# Reviewing a helical minibinder for a C_GCAxxG_C_C family protein

A glycine, all backbone and no side chain, follows two leucines where a helix gives way to a loop in the C_GCAxxG_C_C family protein from Eubacteriales. This protein is the target, and the binder is an 81-residue, two-helix design.

Target sequence: MSEKAQRAKALFLEGYNCAQAVAGAFAPEMGLSVDAAARLASGFGGGMGRMREVCGAVSGMTLAASALRGYNDPKAGPEKTDTYAMIQELAGRFRAENGSIICRELLGLARPEGTPQAEARTPEYYKKRPCPELVALAAQILEEWLAEHPARL

Starting binder: NELEELLAANRAYKARLVRRLRRAARRLARVQERRERGEGGGGAAALERRIDHLFEYIMELRREIRQATREERELERRLRQ

Predicted structure:
Amino acid sequence: MSEKAQRAKALFLEGYNCAQAVAGAFAPEMGLSVDAAARLASGFGGGMGRMREVCGAVSGMTLAASALRGYNDPKAGPEKTDTYAMIQELAGRFRAENGSIICRELLGLARPEGTPQAEARTPEYYKKRPCPELVALAAQILEEWLAEHPARL
Amino acid sequence: NELEELLAANRAYKARLVRRLRRAARRLARVQERRERGEGGGGAAALERRIDHLFEYIMELRREIRQATREERELERRLRQ
Repeated sequence: MSEKAQRAKALFLEGYNCAQAVAGAFAPEMGLSVDAAARLASGFGGGMGRMREVCGAVSGMTLAASALRGYNDPKAGPEKTDTYAMIQELAGRFRAENGSIICRELLGLARPEGTPQAEARTPEYYKKRPCPELVALAAQILEEWLAEHPARL
Repeated sequence: NELEELLAANRAYKARLVRRLRRAARRLARVQERRERGEGGGGAAALERRIDHLFEYIMELRREIRQATREERELERRLRQ
């Protein structure tokens, strides 16, 4: 298990949500404190606030990838396409191993949960969740992608 | 050539595992919804046992898919050489 995968899993086990765990693992590279990265990522947990849409591990990976290789110019042309291609590749690798990027599908839920109520982090919580492994995988995917695509300049 | 055939076979195997994973996840969703609705009246322990078993099976499928993905990457690397 790669260094970033181990870091993301550790952050999740400390109580960070999936998005915070993945983004937090890359906080040094993003030029952010873990606290700042976690605040930015916080709403993406639970598949966007427990709506069980896009998996928080994928959202956190997207945040980190955007910070490291994204674009910020509203007039960008090819940079926009390049950023979207990067995200499709990262999410595609995740989907290829898990069958989905959607939280409810990954958790085996029939429908989105409507409640914002956070769940307690008990031993029973961790037994029923793939999330530690999902955050580790997302972090590993991004780490490997970055190694394959060194920063320009 | 032989590496291309091995890669195709590995991809087919992985795709089969992913289809099994998707089916297991849908089955888990149905069983969990039945538990939430209180179906069966007297079968709550049996439903919980089924949920635990499906969850363990899904985790096993994920491990197998990760292994197939590593093999896929290795075969792709060898083809580029």

Every structure and binding outcome here is computed, not measured. Each mutant is compared with the baseline, the best design so far. Mutations are always in the binder.

## 1. Position 29

The mutation is A to V at position 29, in helix 1. The starting design has no reliable pose, so the alanine has no assignable contacts. With valine, predicted binding improves, and this becomes the baseline. V29 rests against target G108 and A110, where its extra nonpolar surface may help seat the helix.

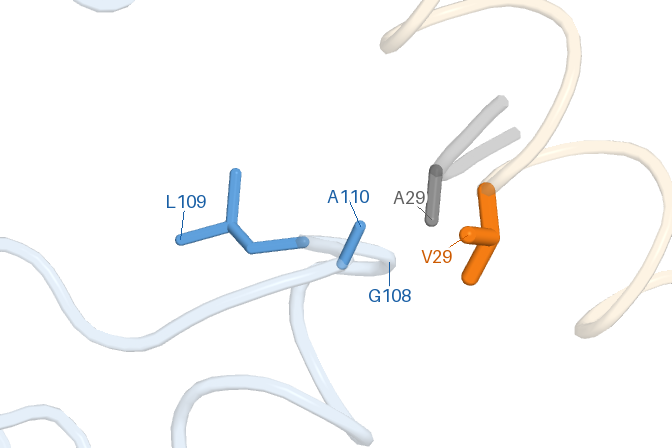
A to V at position 29 beside target G108, L109 and A110, with the old side chain gray, the new one orange and target residues blue. Throughout, dashed lines are the polar contacts of just the one model drawn; the text follows the consensus of the predictions, so the two can differ.

## 2. Positions 21, 62 and 65

This mutant combines L to I at position 21, R to L at 62 and I to F at 65. L21 and R62 touch target N98, R62 also hydrogen-bonding to its backbone, and I65 touches target E97. Together, the mutations are a large predicted setback. No convincing pose remains. Leucine cannot replace arginine's hydrogen bond, though any of the three could be responsible.

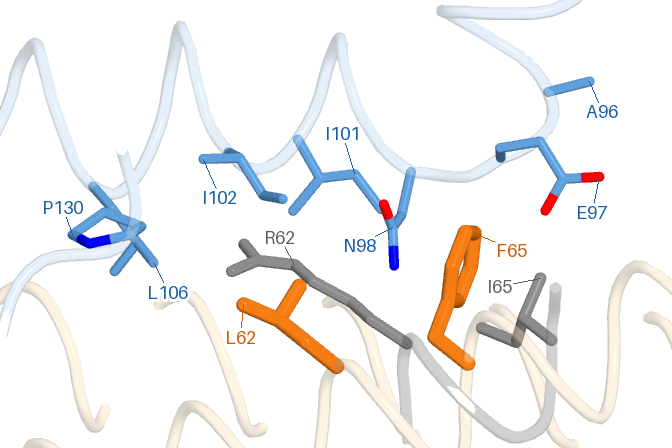
R to L at position 62 and I to F at 65, near target E97, N98 and L106.

## 3. Positions 51, 65 and 70

Helix 2 takes I to Y at position 51, I to N at 65 and R to S at 70. I51 has no consistent partner, I65 touches target E97, and R70 forms salt bridges with target E97 and E144. The computed verdict is a loss. The pose becomes uncertain, perhaps because the acidic patch loses both a nonpolar contact and a positive charge.

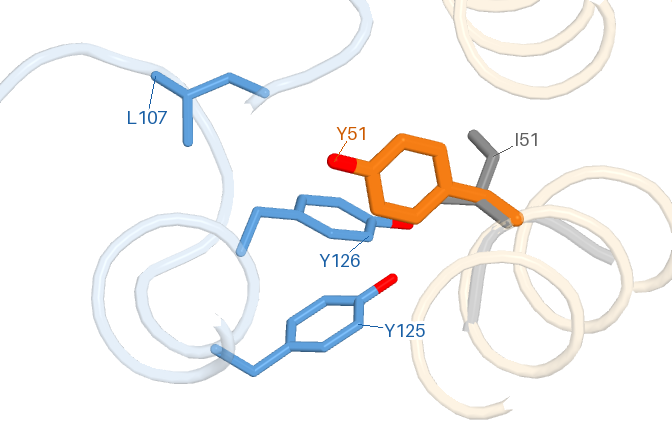
I to Y at position 51, overlaid on the baseline pose near target L107, Y125 and Y126.

## 4. Positions 51, 62 and 66

The mutations are I to L at position 51, R to M at 62 and R to A at 66. I51 lacks a regular contact, R62 bonds to target N98, and R66 pairs with target E97 while touching L137. Relative to the baseline, this mutant is predicted to bind far worse. It has no dependable pose, and removing two arginines facing an acidic surface is a plausible cause.

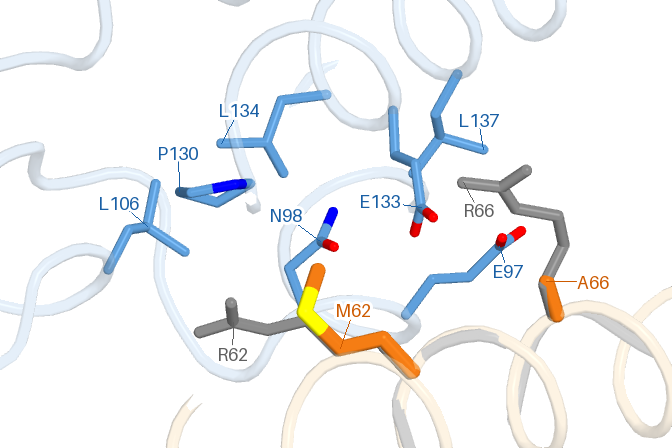
R to A at position 66 and R to M at 62, overlaid on the baseline pose near target E97, N98 and L137.

## 5. Positions 21, 48 and 70

Here the changes are L to A at position 21, E to R at 48 and R to L at 70. L21 touches target N98, E48 has no stable partner, and R70 bridges target E97 and E144. The binder ends up much weaker in prediction. Its placement is unresolved; lost packing and lost salt bridges may both contribute.

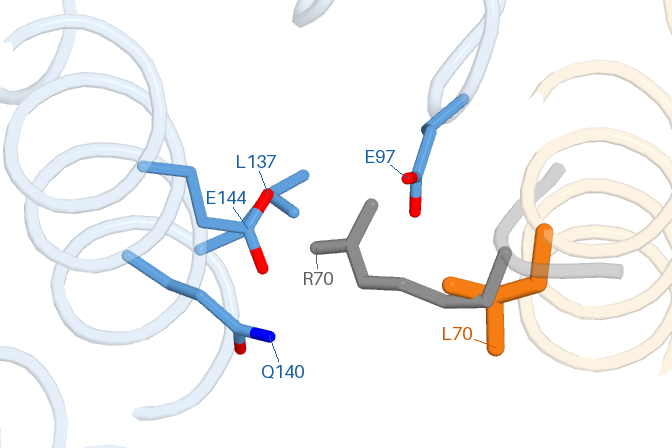
R to L at position 70, near target E97 and E144.

## 6. Positions 18, 21 and 62

This mutant carries V to P at position 18, L to I at 21 and R to P at 62. V18 grazes target A96, while L21 and R62 contact target N98. With these mutations, modelled binding weakens sharply. No clear pose emerges. Proline lacks the backbone NH that helices need, so one in each helix may distort the scaffold.

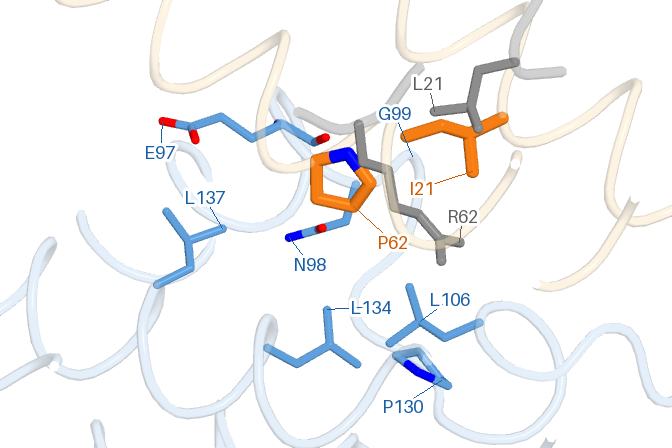
R to P at position 62 and L to I at 21, overlaid on the baseline pose near target N98 and L106.

## 7. Position 48

The mutation is E to Q at position 48, where the helix 2 glutamate makes no lasting target contact. In this binder, it is a major setback for predicted binding. The pose is no longer reliable, which the contacts do not explain.

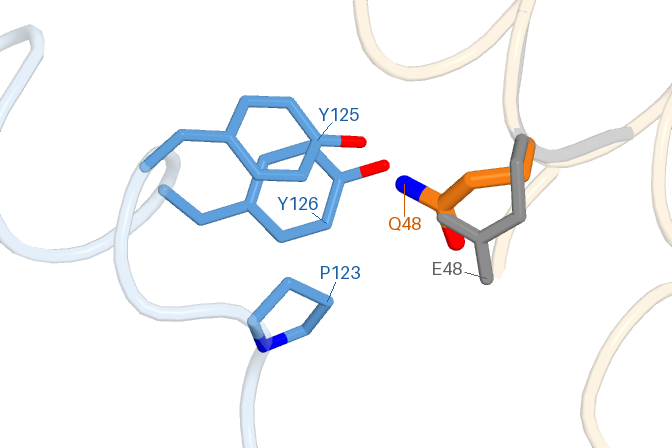
E to Q at position 48, overlaid on the baseline pose near target P123, Y125 and Y126.

## 8. Position 25

Helix 1 takes A to L at position 25, where alanine has no consistent target contact. The computed verdict is a gain, and the leucine is kept. L25 reaches target L106, probably filling space that alanine leaves empty.

The pose also shifts. Binder V18, R62 and R66 gain contacts with target E97, P130 and E133, respectively. Binder Q32 and F55 lose their contacts with target L107, and R62 loses its bond to the target's N98 backbone.

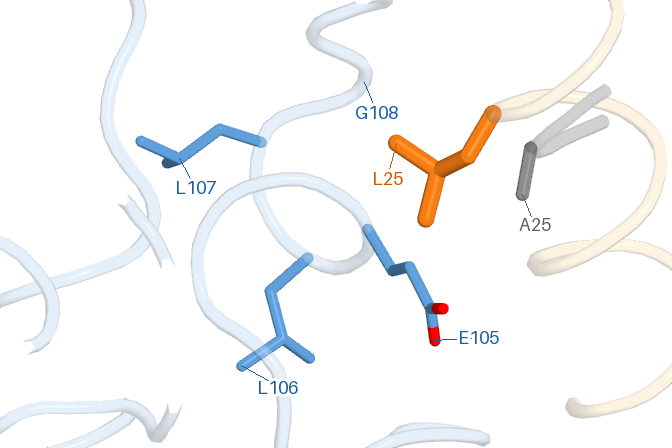
A to L at position 25, beside target E105, L106, L107 and G108.

## 9. Positions 13, 22 and 69

The mutations are Y to H at position 13, R to M at 22 and T to S at 69. Y13 has no steady partner, R22 touches target G99 and bonds to its backbone, and T69 touches and hydrogen-bonds to target E97. Against the baseline, the mutant is expected to bind better, and all three carry forward. H13 still lacks a partner, M22 keeps the G99 packing, and S69 keeps the E97 bond. No new contact explains the gain.

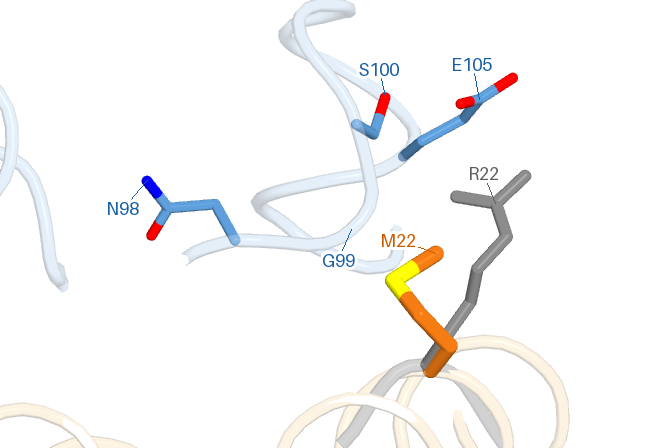
R to M at position 22, near target N98, G99 and S100.

## 10. Positions 14, 29 and 33

Helix 1 receives K to M at position 14, V to A at 29 and E to D at 33. K14 brushes target E97, V29 touches target G108 and A110, and E33 touches A110. The binder ends up with better predicted binding and becomes the baseline.

M14 packs against target E97, and D33 adds a salt bridge to target R111. A29 contacts target G108 through A110 and bonds backbone to backbone with G108. Binder M22 and L25 gain target S100 and G108, respectively, although R62 loses a hydrogen bond to target N98 and R37 nears the like-charged target R111. With L25 now present, alanine may let the helix approach the loop more closely, but the credit cannot be divided.

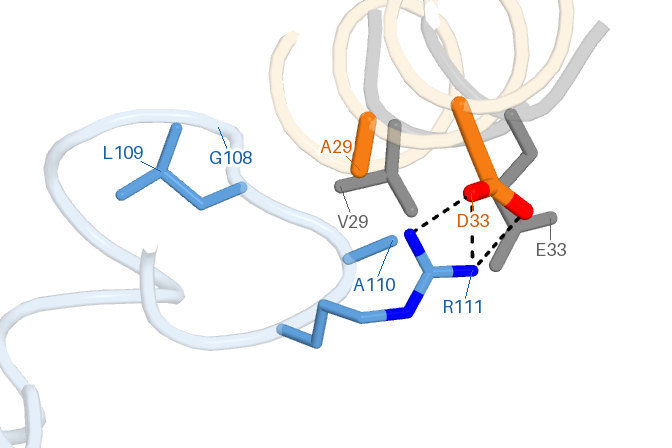
V to A at position 29 and E to D at 33, along target G108 through R111.

## 11. Position 25

The mutation is L to A at position 25, where leucine lies against target L106 and G108. With alanine, predicted binding weakens, so leucine stays. A25 only skims target E105 and G108. Binder R62 regains a bond to target N98, apparently too little to offset the lost packing.

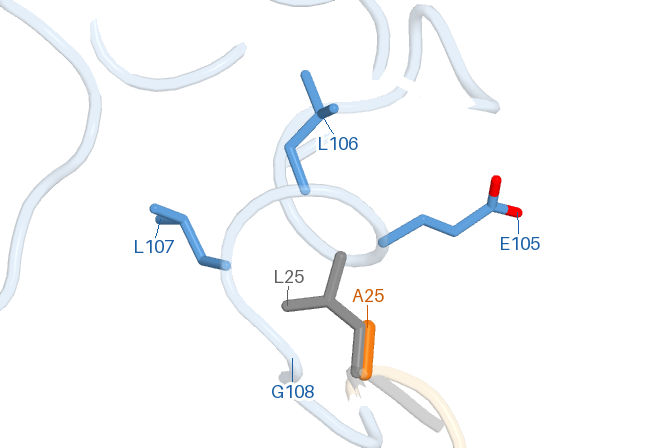
L to A at position 25, beside target E105, L106 and G108.

## 12. Position 62

The mutation is R to L at position 62. The arginine hydrogen-bonds to the backbone of target L106 and lies against P130. Introduced alone, leucine is a severe predicted setback. The pose is lost, suggesting that nonpolar bulk cannot substitute for arginine's reach and hydrogen bonding.

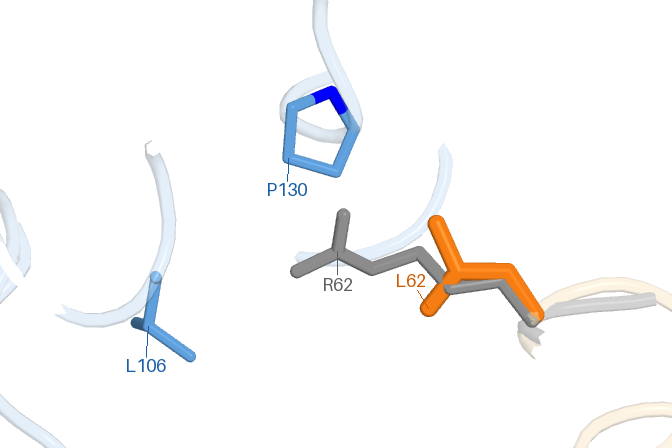
R to L at position 62, overlaid on the baseline pose near target L106 and P130.

## 13. Positions 28, 29 and 69

This mutant combines L to K at position 28, A to P at 29 and S to A at 69. L28 touches target G108, A29 bonds to its backbone, and S69 bonds to target E97. The computed verdict is a loss.

K28 adds a bond to the target's L107 backbone, but P29 and A69 keep only packing contacts. Binder Q32 loses its bond to target G108, and D33 loses target A110 and R111. Proline may unsettle this stretch, though it is not tested alone.

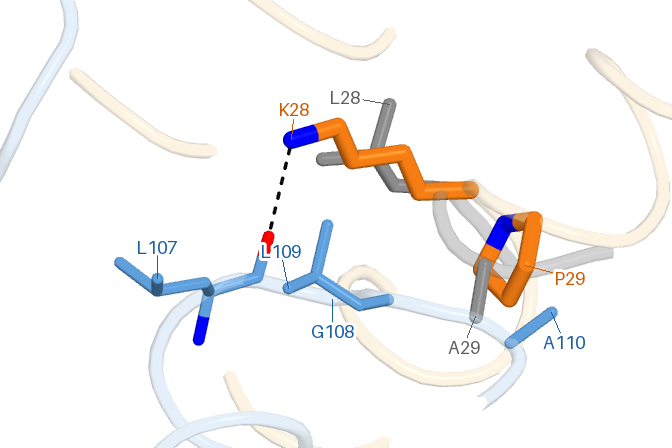
A to P at position 29 and L to K at 28, along target L107 through A110.

## 14. Position 25

The mutation is L to I at position 25, replacing the side chain against target L106 and G108. Relative to the baseline, isoleucine is predicted to bind far worse. I25 only grazes target E105, L106 and G108, while binder M22, L28 and A29 each lose a contact. Branching next to the backbone probably holds the helix off the loop, which could explain why it costs more than alanine.

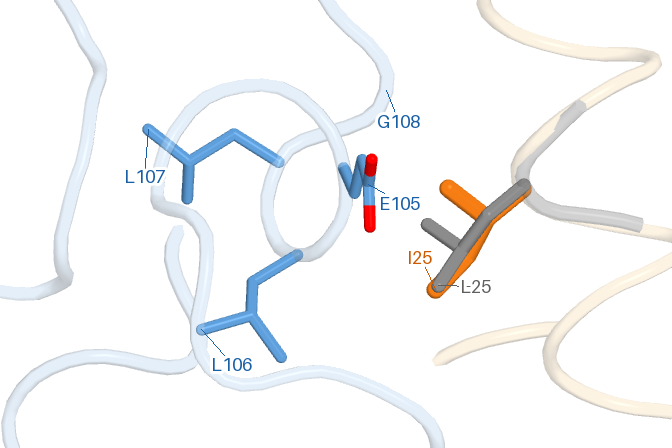
L to I at position 25, beside target E105, L106 and G108.

## 15. Position 62

The mutation is R to G at position 62, which contacts target L106 and P130. With glycine, the binder ends up far weaker in prediction. No trustworthy pose remains. Glycine offers neither side-chain contact and may also loosen helix 2.

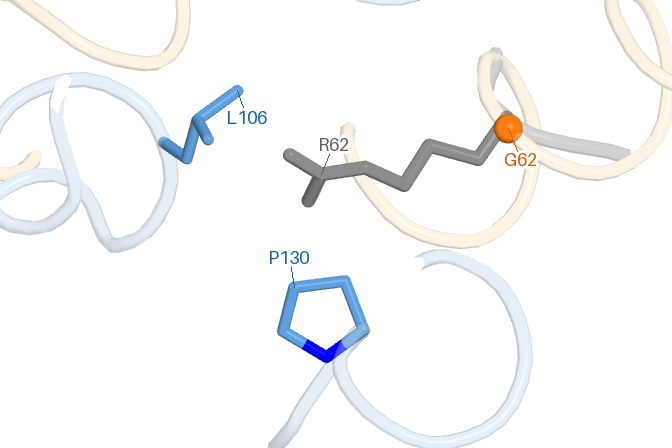
R to G at position 62, overlaid on the baseline pose near target L106 and P130.

## 16. Positions 14, 33 and 66

The mutations are M to H at position 14, D to P at 33 and R to K at 66. M14 touches target E97, D33 touches target A110 and pairs with R111, and R66 touches target E133. With all three, modelled binding falls steeply.

H14 still touches target E97. K66 pairs with target E133 but approaches the target's positive K9. P33 keeps target A110 without the salt bridge, and binder M22, L28 and A29 lose loop contacts. A proline-distorted helix is one plausible cause.

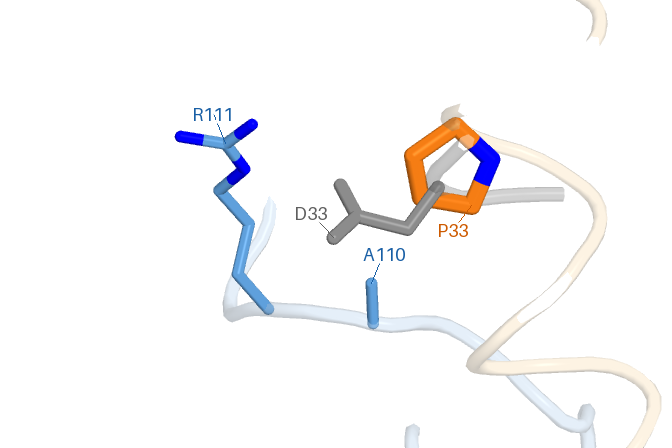
D to P at position 33, beside target A110 and R111.

## 17. Position 62

The mutation is R to K at position 62, where arginine bonds to the target's L106 backbone and touches P130. Lysine is a setback for predicted binding, though milder than leucine or glycine. K62 loses the bond and hardly reaches P130, while binder L28, R66 and R73 lose contacts with target G108, E133 and Q140, respectively. Charge seems to help, but arginine's longer, flat-ended side chain appears to fit better.

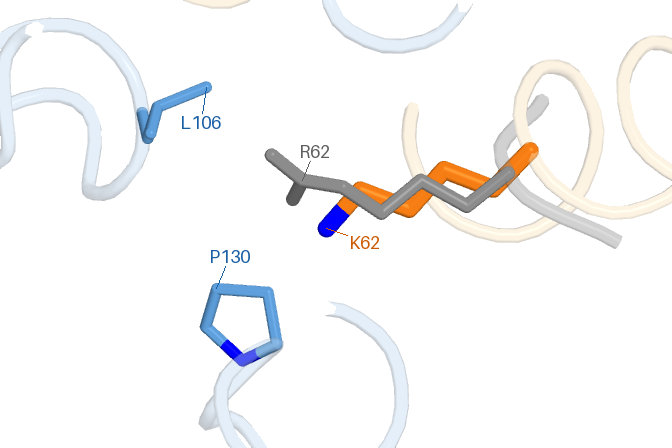
R to K at position 62, near target L106 and P130.

## What the predictions favor

The best design is mutant 10, with a confidently modelled interface and far better predicted binding than the start.

Final binder: NELEELLAANRAHMARLVRRLMRALRRLARVQDRRERGEGGGGAAALERRIDHLFEYIMELRREIRQASREERELERRLRQ

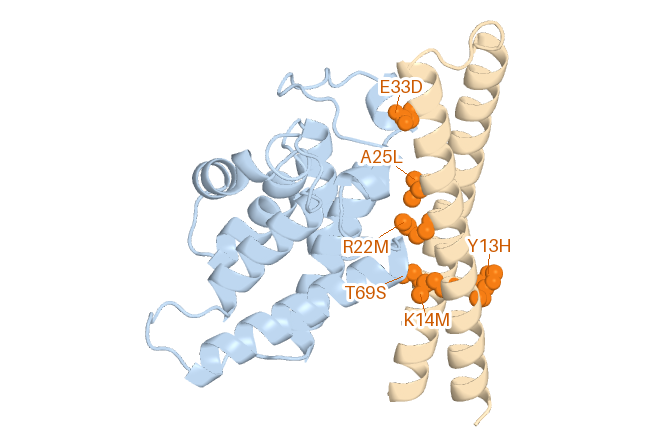
The final complex, with the target pale blue, the binder pale orange and side chains that differ from the start as orange spheres.

The clearest preferences are leucine at binder position 25, against target L106 and G108, and arginine at 62, reaching the target's L106 backbone and P130. Every replacement tested for either residue lowers predicted binding.

Other preferences rest on combined mutations or modelled contacts. On helix 1, they include nonpolar side chains at 14, 18, 21 and 22 along target E97 through S100, a small residue at 29 against the G108 loop, and acids at 33 and 36 facing target R111. On helix 2, a hydroxyl at 69 and arginine at 73 suit the target's acidic E97, with R73 also pairing with E144.

The predictions discourage helical prolines, isoleucine at 25 and stripping arginines from helix 2. They also urge caution at binder E48, which proves sensitive in an early baseline despite having no stable target contact.